# Mutating a minibinder against a Streptomyces SRPBCC family protein

The target was an SRPBCC family protein from an unclassified Streptomyces, or possibly one domain of it.

Target sequence: MDTPLGEITLERGPSATRTPEALANGWEDWVLTLGEGPELRVRDVGAEEYIVRKRLEAGVEGEFNGKRFSVRTRSSFRRSARIVAFDGLGITFTARRLTLYAYEGNTCTAKGSAGRWTTTTRSAAGILSMCLFEWARMAHFLRTPFFRML

Starting binder sequence: PPLARAPIRARVRSRDPDAPPPRRERWATVRLVQLEDGVLELRGVDEATGERVTALFGDAEPSPEPAPP

In silico complex, binder last:
């Protein structure tokens, strides 16, 4: 039996940050919800994937259910390992070969491949972070060796 | 004032390589469903045709703009 998780809502628009860089690069603020749950808010996200990469290197600030968090990339000493961390929510995304993985703490809660995601998470933070990760194109940064081929 | 929160409107891509262009990319308001095997699926209604649509989670590209006519 399929389980409905809820209607997804998204509000996105120009960032409240009005610096020349934010304006020139089209930074946005995003607000996501699932059903009637709390909002996941992030500031200063890129609208294009190459800008999103830059924003994640600098760190994107967000808030969920009254708690602040940041979203940022980091590289491991292993050359193929890249991480997008939702610091403050205890959520990380990694890639190995062609598969994406989501963790809540030390527990792998989701796998993604070719746009197909499976998950065991029941938390709104887990589901909304997957929405943000996928739709703000953060997955592209981790999954494809695109930049290595250029 | 900020825009009102709205259901996500997504351009949903068909995985059928033989699908004609209008059915290859569709605009739909979507909800999230989890299948028995744990797969996440988006479900909605094509705004132009009224047809039910389903897509894999990664096949949607959300847009704040209204669907084109």
């Amino acid at each position: 039996m399929d389980t409905p998780l809820g209607e997804i809502t998204l509000e996105r628009g120009p960032s409240a940050t009005r610096t020349p860089e934010a304006l020139a690069n089209g930074w946005e603020d995003w607000v996501l919800t699932l059903g009637e749950g709390p909002e996941l808010r992030v500031r200063d996200v890129g609208a294009e994937e190459y800008i999103v990469r830059k924003r994640l290197e600098a760190g994107v600030e967000g808030e969920f259910n009254g708690k602040r968090f940041s979203v940022r990339t980091r590289s491991s000493f292993r050359r193929s390992a890249r991480i997008v961390a939702f610091d403050g929510l205890g959520i990380t995304f990694t890639a190995r070969r062609l598969t994406l993985y989501a963790y809540e703490g030390n527990t792998c809660t989701a796998k993604g491949s070719a746009g197909r995601w499976t998950t065991t998470t029941r938390s709104a933070a887990g589901i909304l972070s997957m929405c943000l990760f996928e739709w703000a194109r953060m997955a592209h940064f981790l999954r494809t060796p695109f930049f290595r081929m250029l | 004032p900020p825009l009102a929160r709205a259901p996500i409107r997504a351009r949903v891509r068909s995985r059928d390589p033989d699908a004609p262009p209008p059915r290859r990319e569709r605009w739909a308001t979507v909800r999230l469903v989890q299948l028995e095997d744990g797969v996440l699926e988006l479900r909605g209604v094509d705004e132009a045709t009224g047809e039910r649509v389903t897509a894999l989670f990664g096949d949607a590209e959300p847009s704040p703009e209204p669907a084109p006519p």

All structures and binding effects described here were computed, and none were measured.

## Candidate 1: L32Y

Binder Leu32, in strand 2, made backbone hydrogen bonds with target Leu5 and Gly6 and packed against target Leu5, Ile8 and Leu34. L32Y brought a predicted loss of affinity. Tyrosine could not be placed reliably; its ring may have been too bulky for this hydrophobic patch.

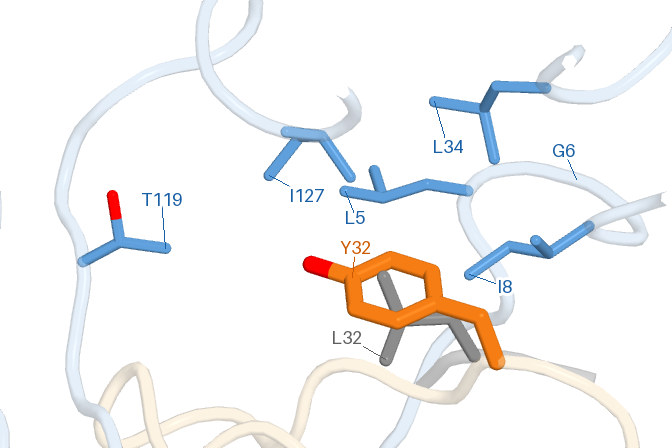
L32Y near target Leu5, Gly6, Ile8 and Leu34, with the old side chain gray, the new one orange and target residues blue. The close-ups each come from a single predicted structure, whose polar contacts are dashed; the text counts only contacts that most of the models share.

## Candidate 2: G38Q

Binder Gly38, in a loop, hydrogen-bonded to the backbone of target Thr119. Following G38Q, predicted binding was greatly reduced. No dependable pose emerged. The loop may need backbone angles that only glycine adopts easily.

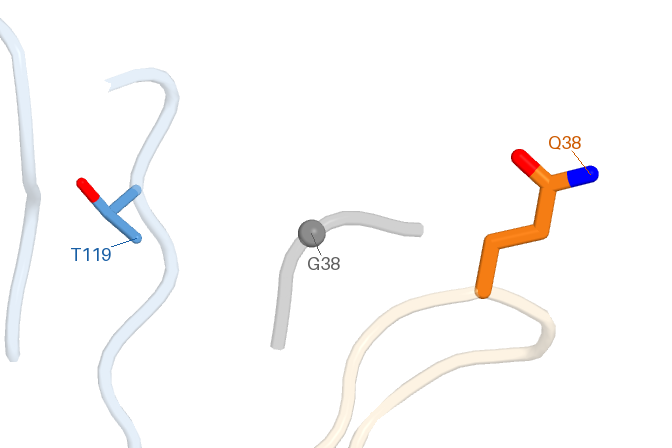
G38Q laid onto the earlier pose, beside target Thr119.

## Candidate 3: F57D

The binder's loop residue Phe57 lay against target Trp117, Met130, Cys131, Glu134 and Trp135. In the F57D variant, the modelled hold on the target was far weaker, and the pose uncertain. A negative charge probably suited neither the nonpolar side chains nor the nearby glutamate.

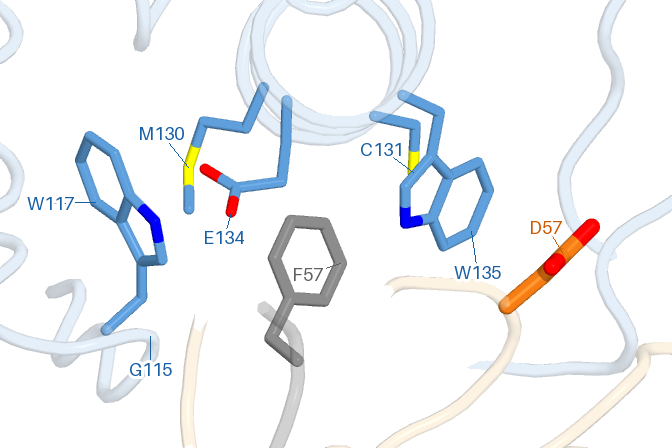
F57D laid onto the earlier pose, among target Trp117, Met130, Glu134 and Trp135.

## Candidate 4: V30H

Binder Val30, in strand 2, only grazed target Glu7 and Ile8. V30H gave a large predicted loss of affinity and no reliable pose. Such light contacts did not explain the loss, though valine may have supported the binder's own fold.

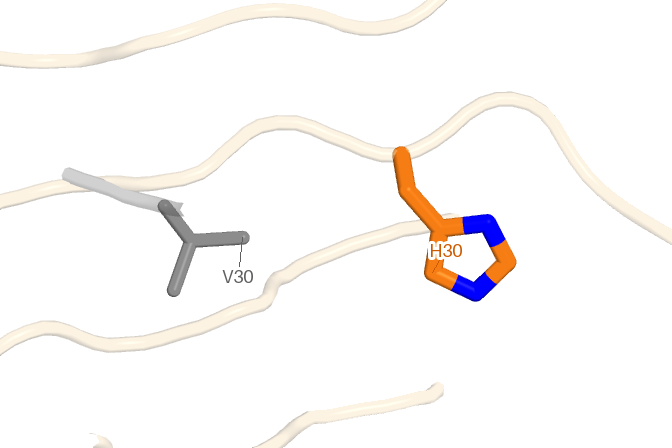
V30H laid onto the earlier pose, with no target residue close enough to draw.

## Candidate 5: V39Q

Binder Val39, in strand 3, rested against target Arg116. Following V39Q, predicted binding was essentially unaltered, and the mutation was not kept. Glutamine preserved the packing and added a hydrogen bond to that arginine, but binder Asp37 lost its salt bridge to it, perhaps cancelling the benefit.

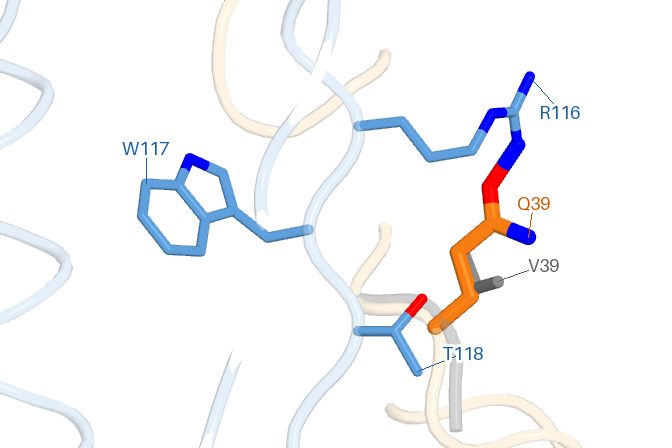
V39Q beside target Arg116, Trp117 and Thr118.

## Candidate 6: E61M

Binder Glu61, in strand 5, formed a salt bridge with target Arg137. E61M left predicted affinity about level and was set aside. Methionine barely reached the arginine, suggesting that the bridge mattered little, although contacts near the binder's N-terminus also shifted.

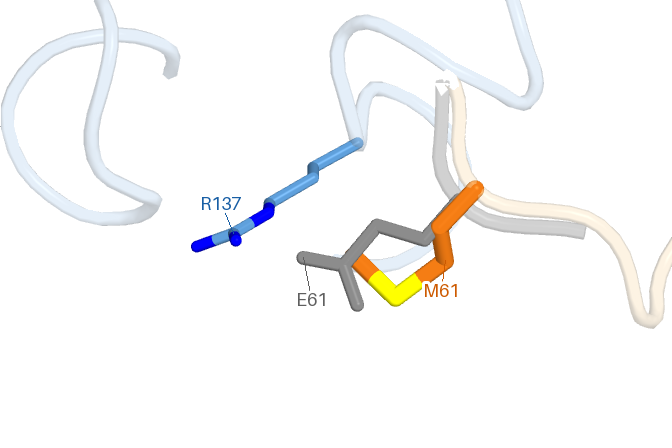
E61M beside target Arg137.

## Candidate 7: L40Y

Binder Leu40, in strand 3, paired with the backbone of target Trp117 and touched target Thr119 and Met130. In the L40Y variant, the computed hold was much weaker. There was no trustworthy pose, possibly because the ring lacked room. The starting design remained the current lead.

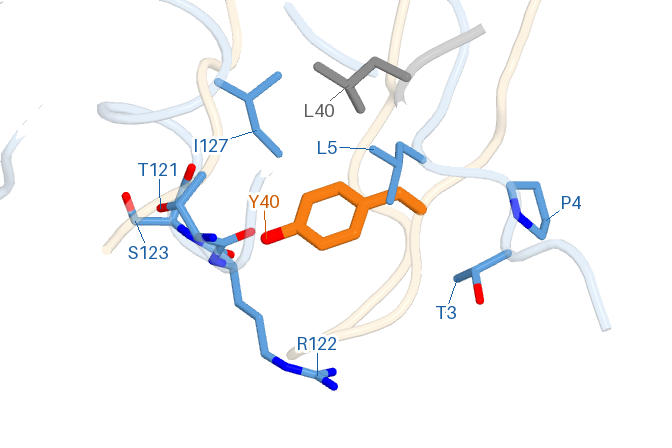
L40Y laid onto the earlier pose, with target Leu5, Arg122 and Ile127.

## Candidate 8: F57L

Binder Phe57, on the patch around target Trp117 and Trp135, became leucine. Following F57L, predicted binding was enhanced, and this candidate became the current lead. Leucine packed against target Trp117 and Cys131, while its backbone hydrogen-bonded to target Gly115 and Trp135. A smaller hydrophobic side chain may have let the loop settle closer.

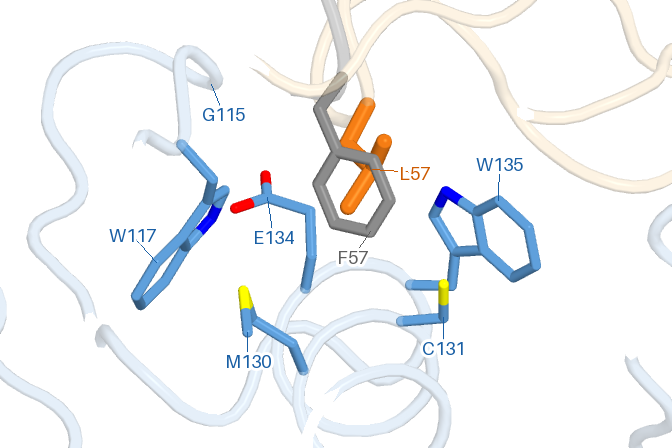
F57L among target Gly115, Trp117, Cys131 and Trp135.

## Candidate 9: L32F

In the current lead, binder Leu32 still paired with the backbone of target Leu5 and Gly6 and touched target Leu5 and Leu34. With L32F, the modelled hold was far weaker. Phenylalanine contacted target Leu5, Ile8 and Ile127, but the backbone bonds disappeared. As with tyrosine, aromatic bulk may have pushed the strands apart.

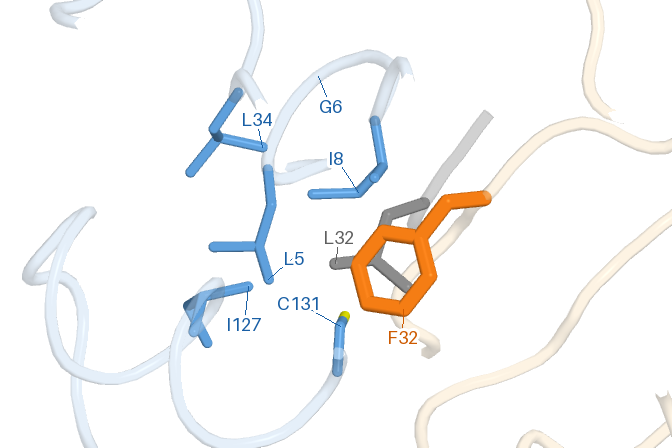
L32F near target Leu5, Gly6, Ile8 and Ile127.

## Candidate 10: A6M

The binder's loop residue Ala6 had no consistent target contact in the current lead. A6M gave roughly equal predicted affinity and was not carried forward. Methionine merely brushed target Thr9 and Leu10, probably burying too little surface to matter.

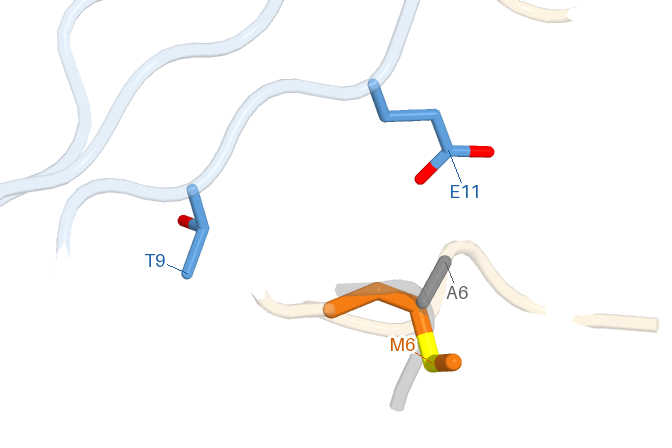
A6M near target Thr9 and Glu11.

## Candidate 11: L57G

Binder Leu57 combined backbone hydrogen bonds with packing against target Trp117 and Cys131. Following L57G, predicted binding fell sharply, with no clear pose. Removing the side chain probably left the hydrophobic patch uncovered and loosened the loop.

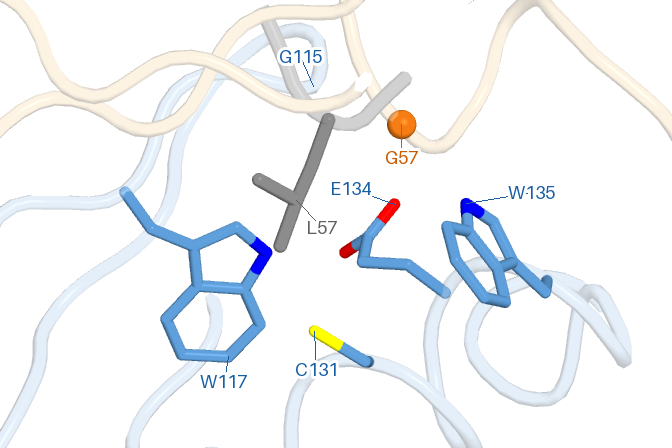
L57G among target Trp117, Cys131 and Trp135.

## Candidate 12: I8P

Binder Ile8, in strand 1, lay against target Ile8, Thr9, Leu10 and Trp135. In the I8P variant, the predicted hold was far weaker, and the binder could not be positioned with confidence. Proline lacks an amide hydrogen and restricts the backbone, so it probably distorted the strand.

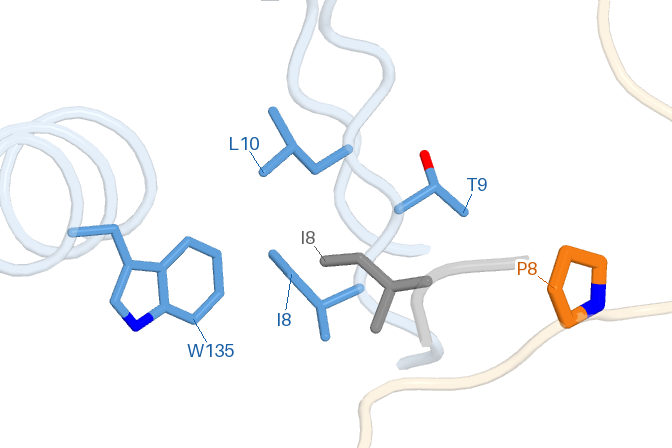
I8P laid onto the earlier pose, beside target Ile8, Thr9, Leu10 and Trp135.

## Candidate 13: I8V

Binder Ile8, touching that same target strand and tryptophan, was shortened to valine. I8V produced near parity in predicted affinity, so isoleucine stayed. Valine kept the strand contacts and made a backbone hydrogen bond with target Ile8. It lost target Trp135, but binder Leu42 picked up that contact, perhaps compensating.

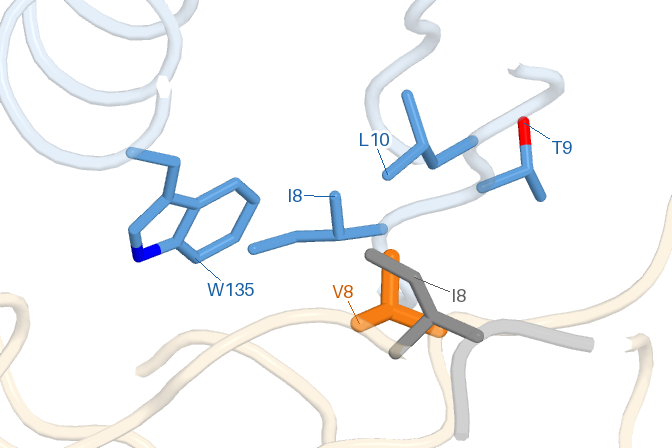
I8V beside target Ile8, Thr9, Leu10 and Trp135.

## Candidate 14: L40H

Binder Leu40 paired with the backbone of target Trp117 and leaned on target Thr119. Following L40H, predicted binding was reduced. Histidine kept these contacts, hydrogen-bonded to target Thr119 and reached target Ile127 and Met130. The contacts alone did not explain the loss; burying a polar ring may have cost more than they returned.

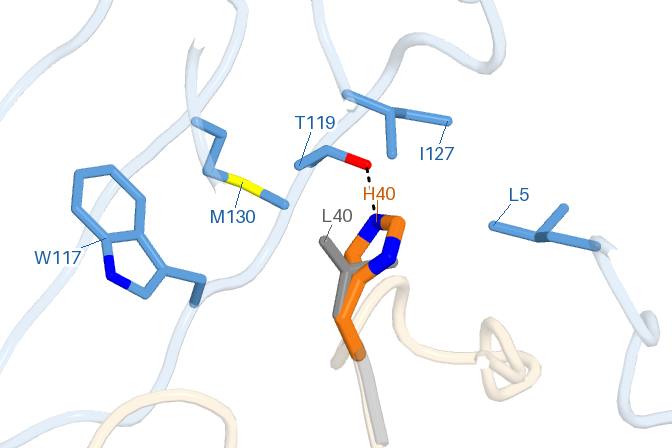
L40H among target Trp117, Thr119, Ile127 and Met130.

## Candidate 15: L57R

Binder Leu57, seated against target Trp117 and Cys131, became arginine. In the L57R variant, the computed hold was much weaker, and no reliable pose was found. Together with the aspartate result, this suggested that the patch disfavored either charge, despite the nearby target Glu134.

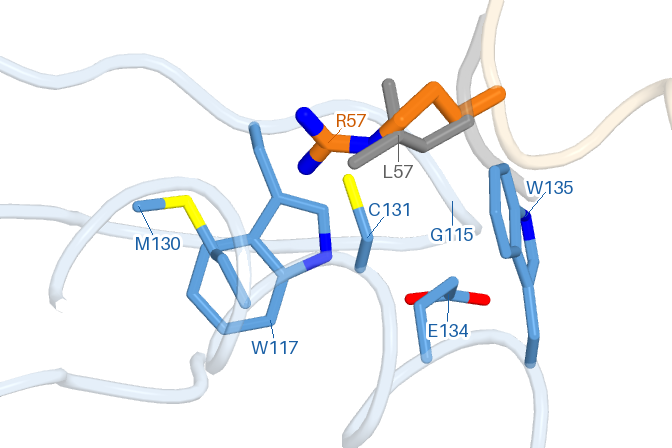
L57R laid onto the earlier pose, among target Trp117, Cys131, Glu134 and Trp135.

## Candidate 16: E61Q

In the current lead, binder Glu61 only skimmed target Arg137. E61Q made little difference to predicted affinity and was not kept. Glutamine touched the arginine just as lightly, again suggesting that the charge here was dispensable.

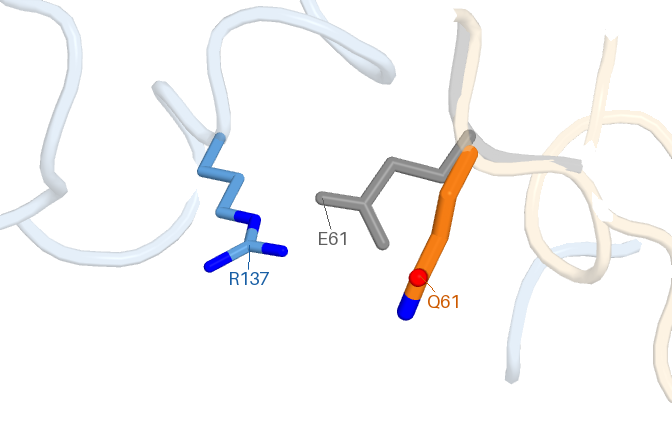
E61Q beside target Arg137.

## Candidate 17: Q34K

Binder Gln34, in strand 2, paired with the backbone of target Thr3, touched target Leu5 and hydrogen-bonded to the backbone of target Thr119. Following Q34K, predicted binding was greatly enhanced, and the mutation joined F57L in the current lead.

Lysine traded those contacts for a salt bridge with target Asp2. Binder Val33 replaced binder Leu32 as the backbone partner of target Leu5, and binder Arg31 paired with target Ile8. The new charge pair may have favored this shift in register, meaning which residues face each other across the strands.

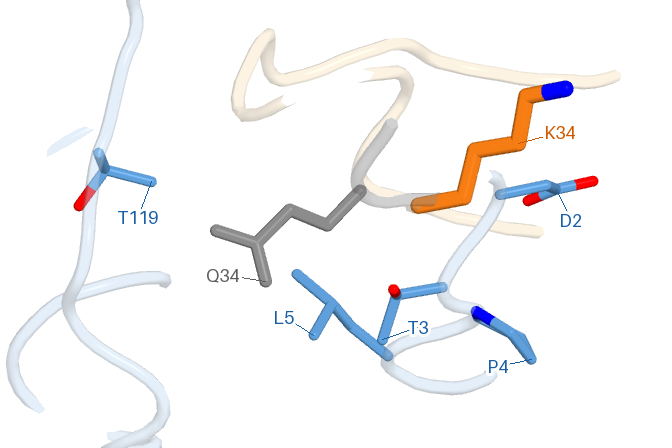
Q34K near target Asp2, Thr3, Leu5 and Thr119.

## Candidate 18: R5K

The binder's loop residue Arg5 rested on target Thr33 and hydrogen-bonded to the backbone of target Gly35. In the R5K variant, the modelled hold was far weaker. Lysine touched target Thr9 instead, and strand 2 slipped back toward its earlier pairing. Since the charge was conserved, arginine's reach and hydrogen bonding probably mattered.

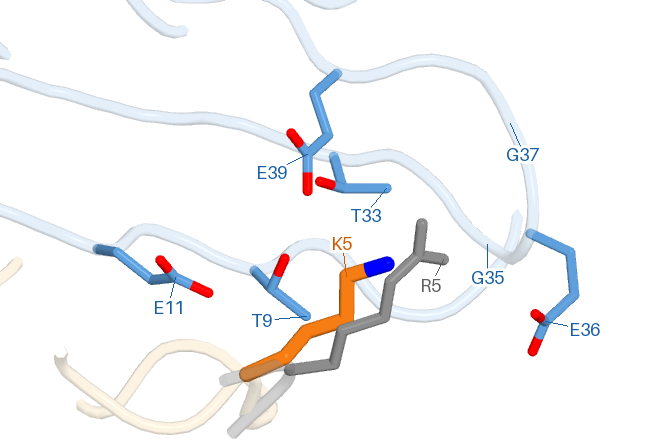
R5K near target Thr9, Thr33 and Gly35.

## The final design: Q34K/F57L

The best design overall was Q34K/F57L, predicted to bind far better than the start, with a confidently modelled interface.

Final binder sequence: PPLARAPIRARVRSRDPDAPPPRRERWATVRLVKLEDGVLELRGVDEATGERVTALLGDAEPSPEPAPP

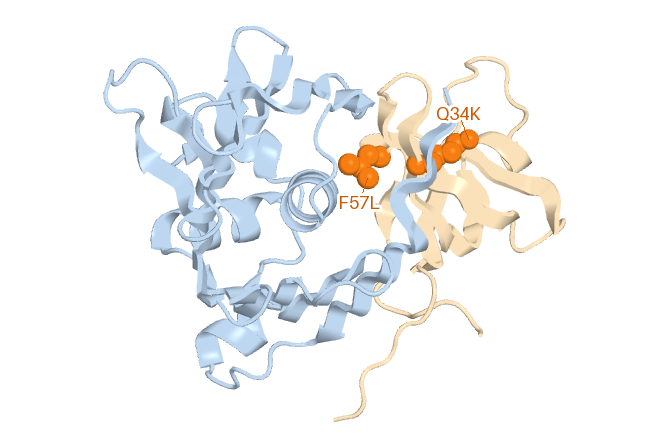
The whole final complex, with the target pale blue, the binder pale orange and the Q34K/F57L side chains as orange spheres.

## What this target wants from a binder

The predictions favored backbone pairing along two stretches of the target: binder strand 2 against the target's N-terminal strand, and binder Gly38, Leu40 and Gly58 against target Thr119, Trp117 and Gly115, respectively.

Among binder side chains, they favored lysine at 34 facing target Asp2, arginine at 5, and a medium-sized hydrophobic residue, leucine, at 57 against target Trp117 and Trp135. They also favored glycine at binder position 38, leucine at 40, and isoleucine or valine at 8. Binder Val30 and Leu32 outperformed their replacements, though both were tested only before the register shifted. Binder positions 6, 39 and 61 tolerated the mutations tried.

In the binder, the predictions argued against charge or glycine at 57, aromatic rings at 30, 32 or 40, proline at 8, glutamine at 38, and even the seemingly conservative lysine at 5.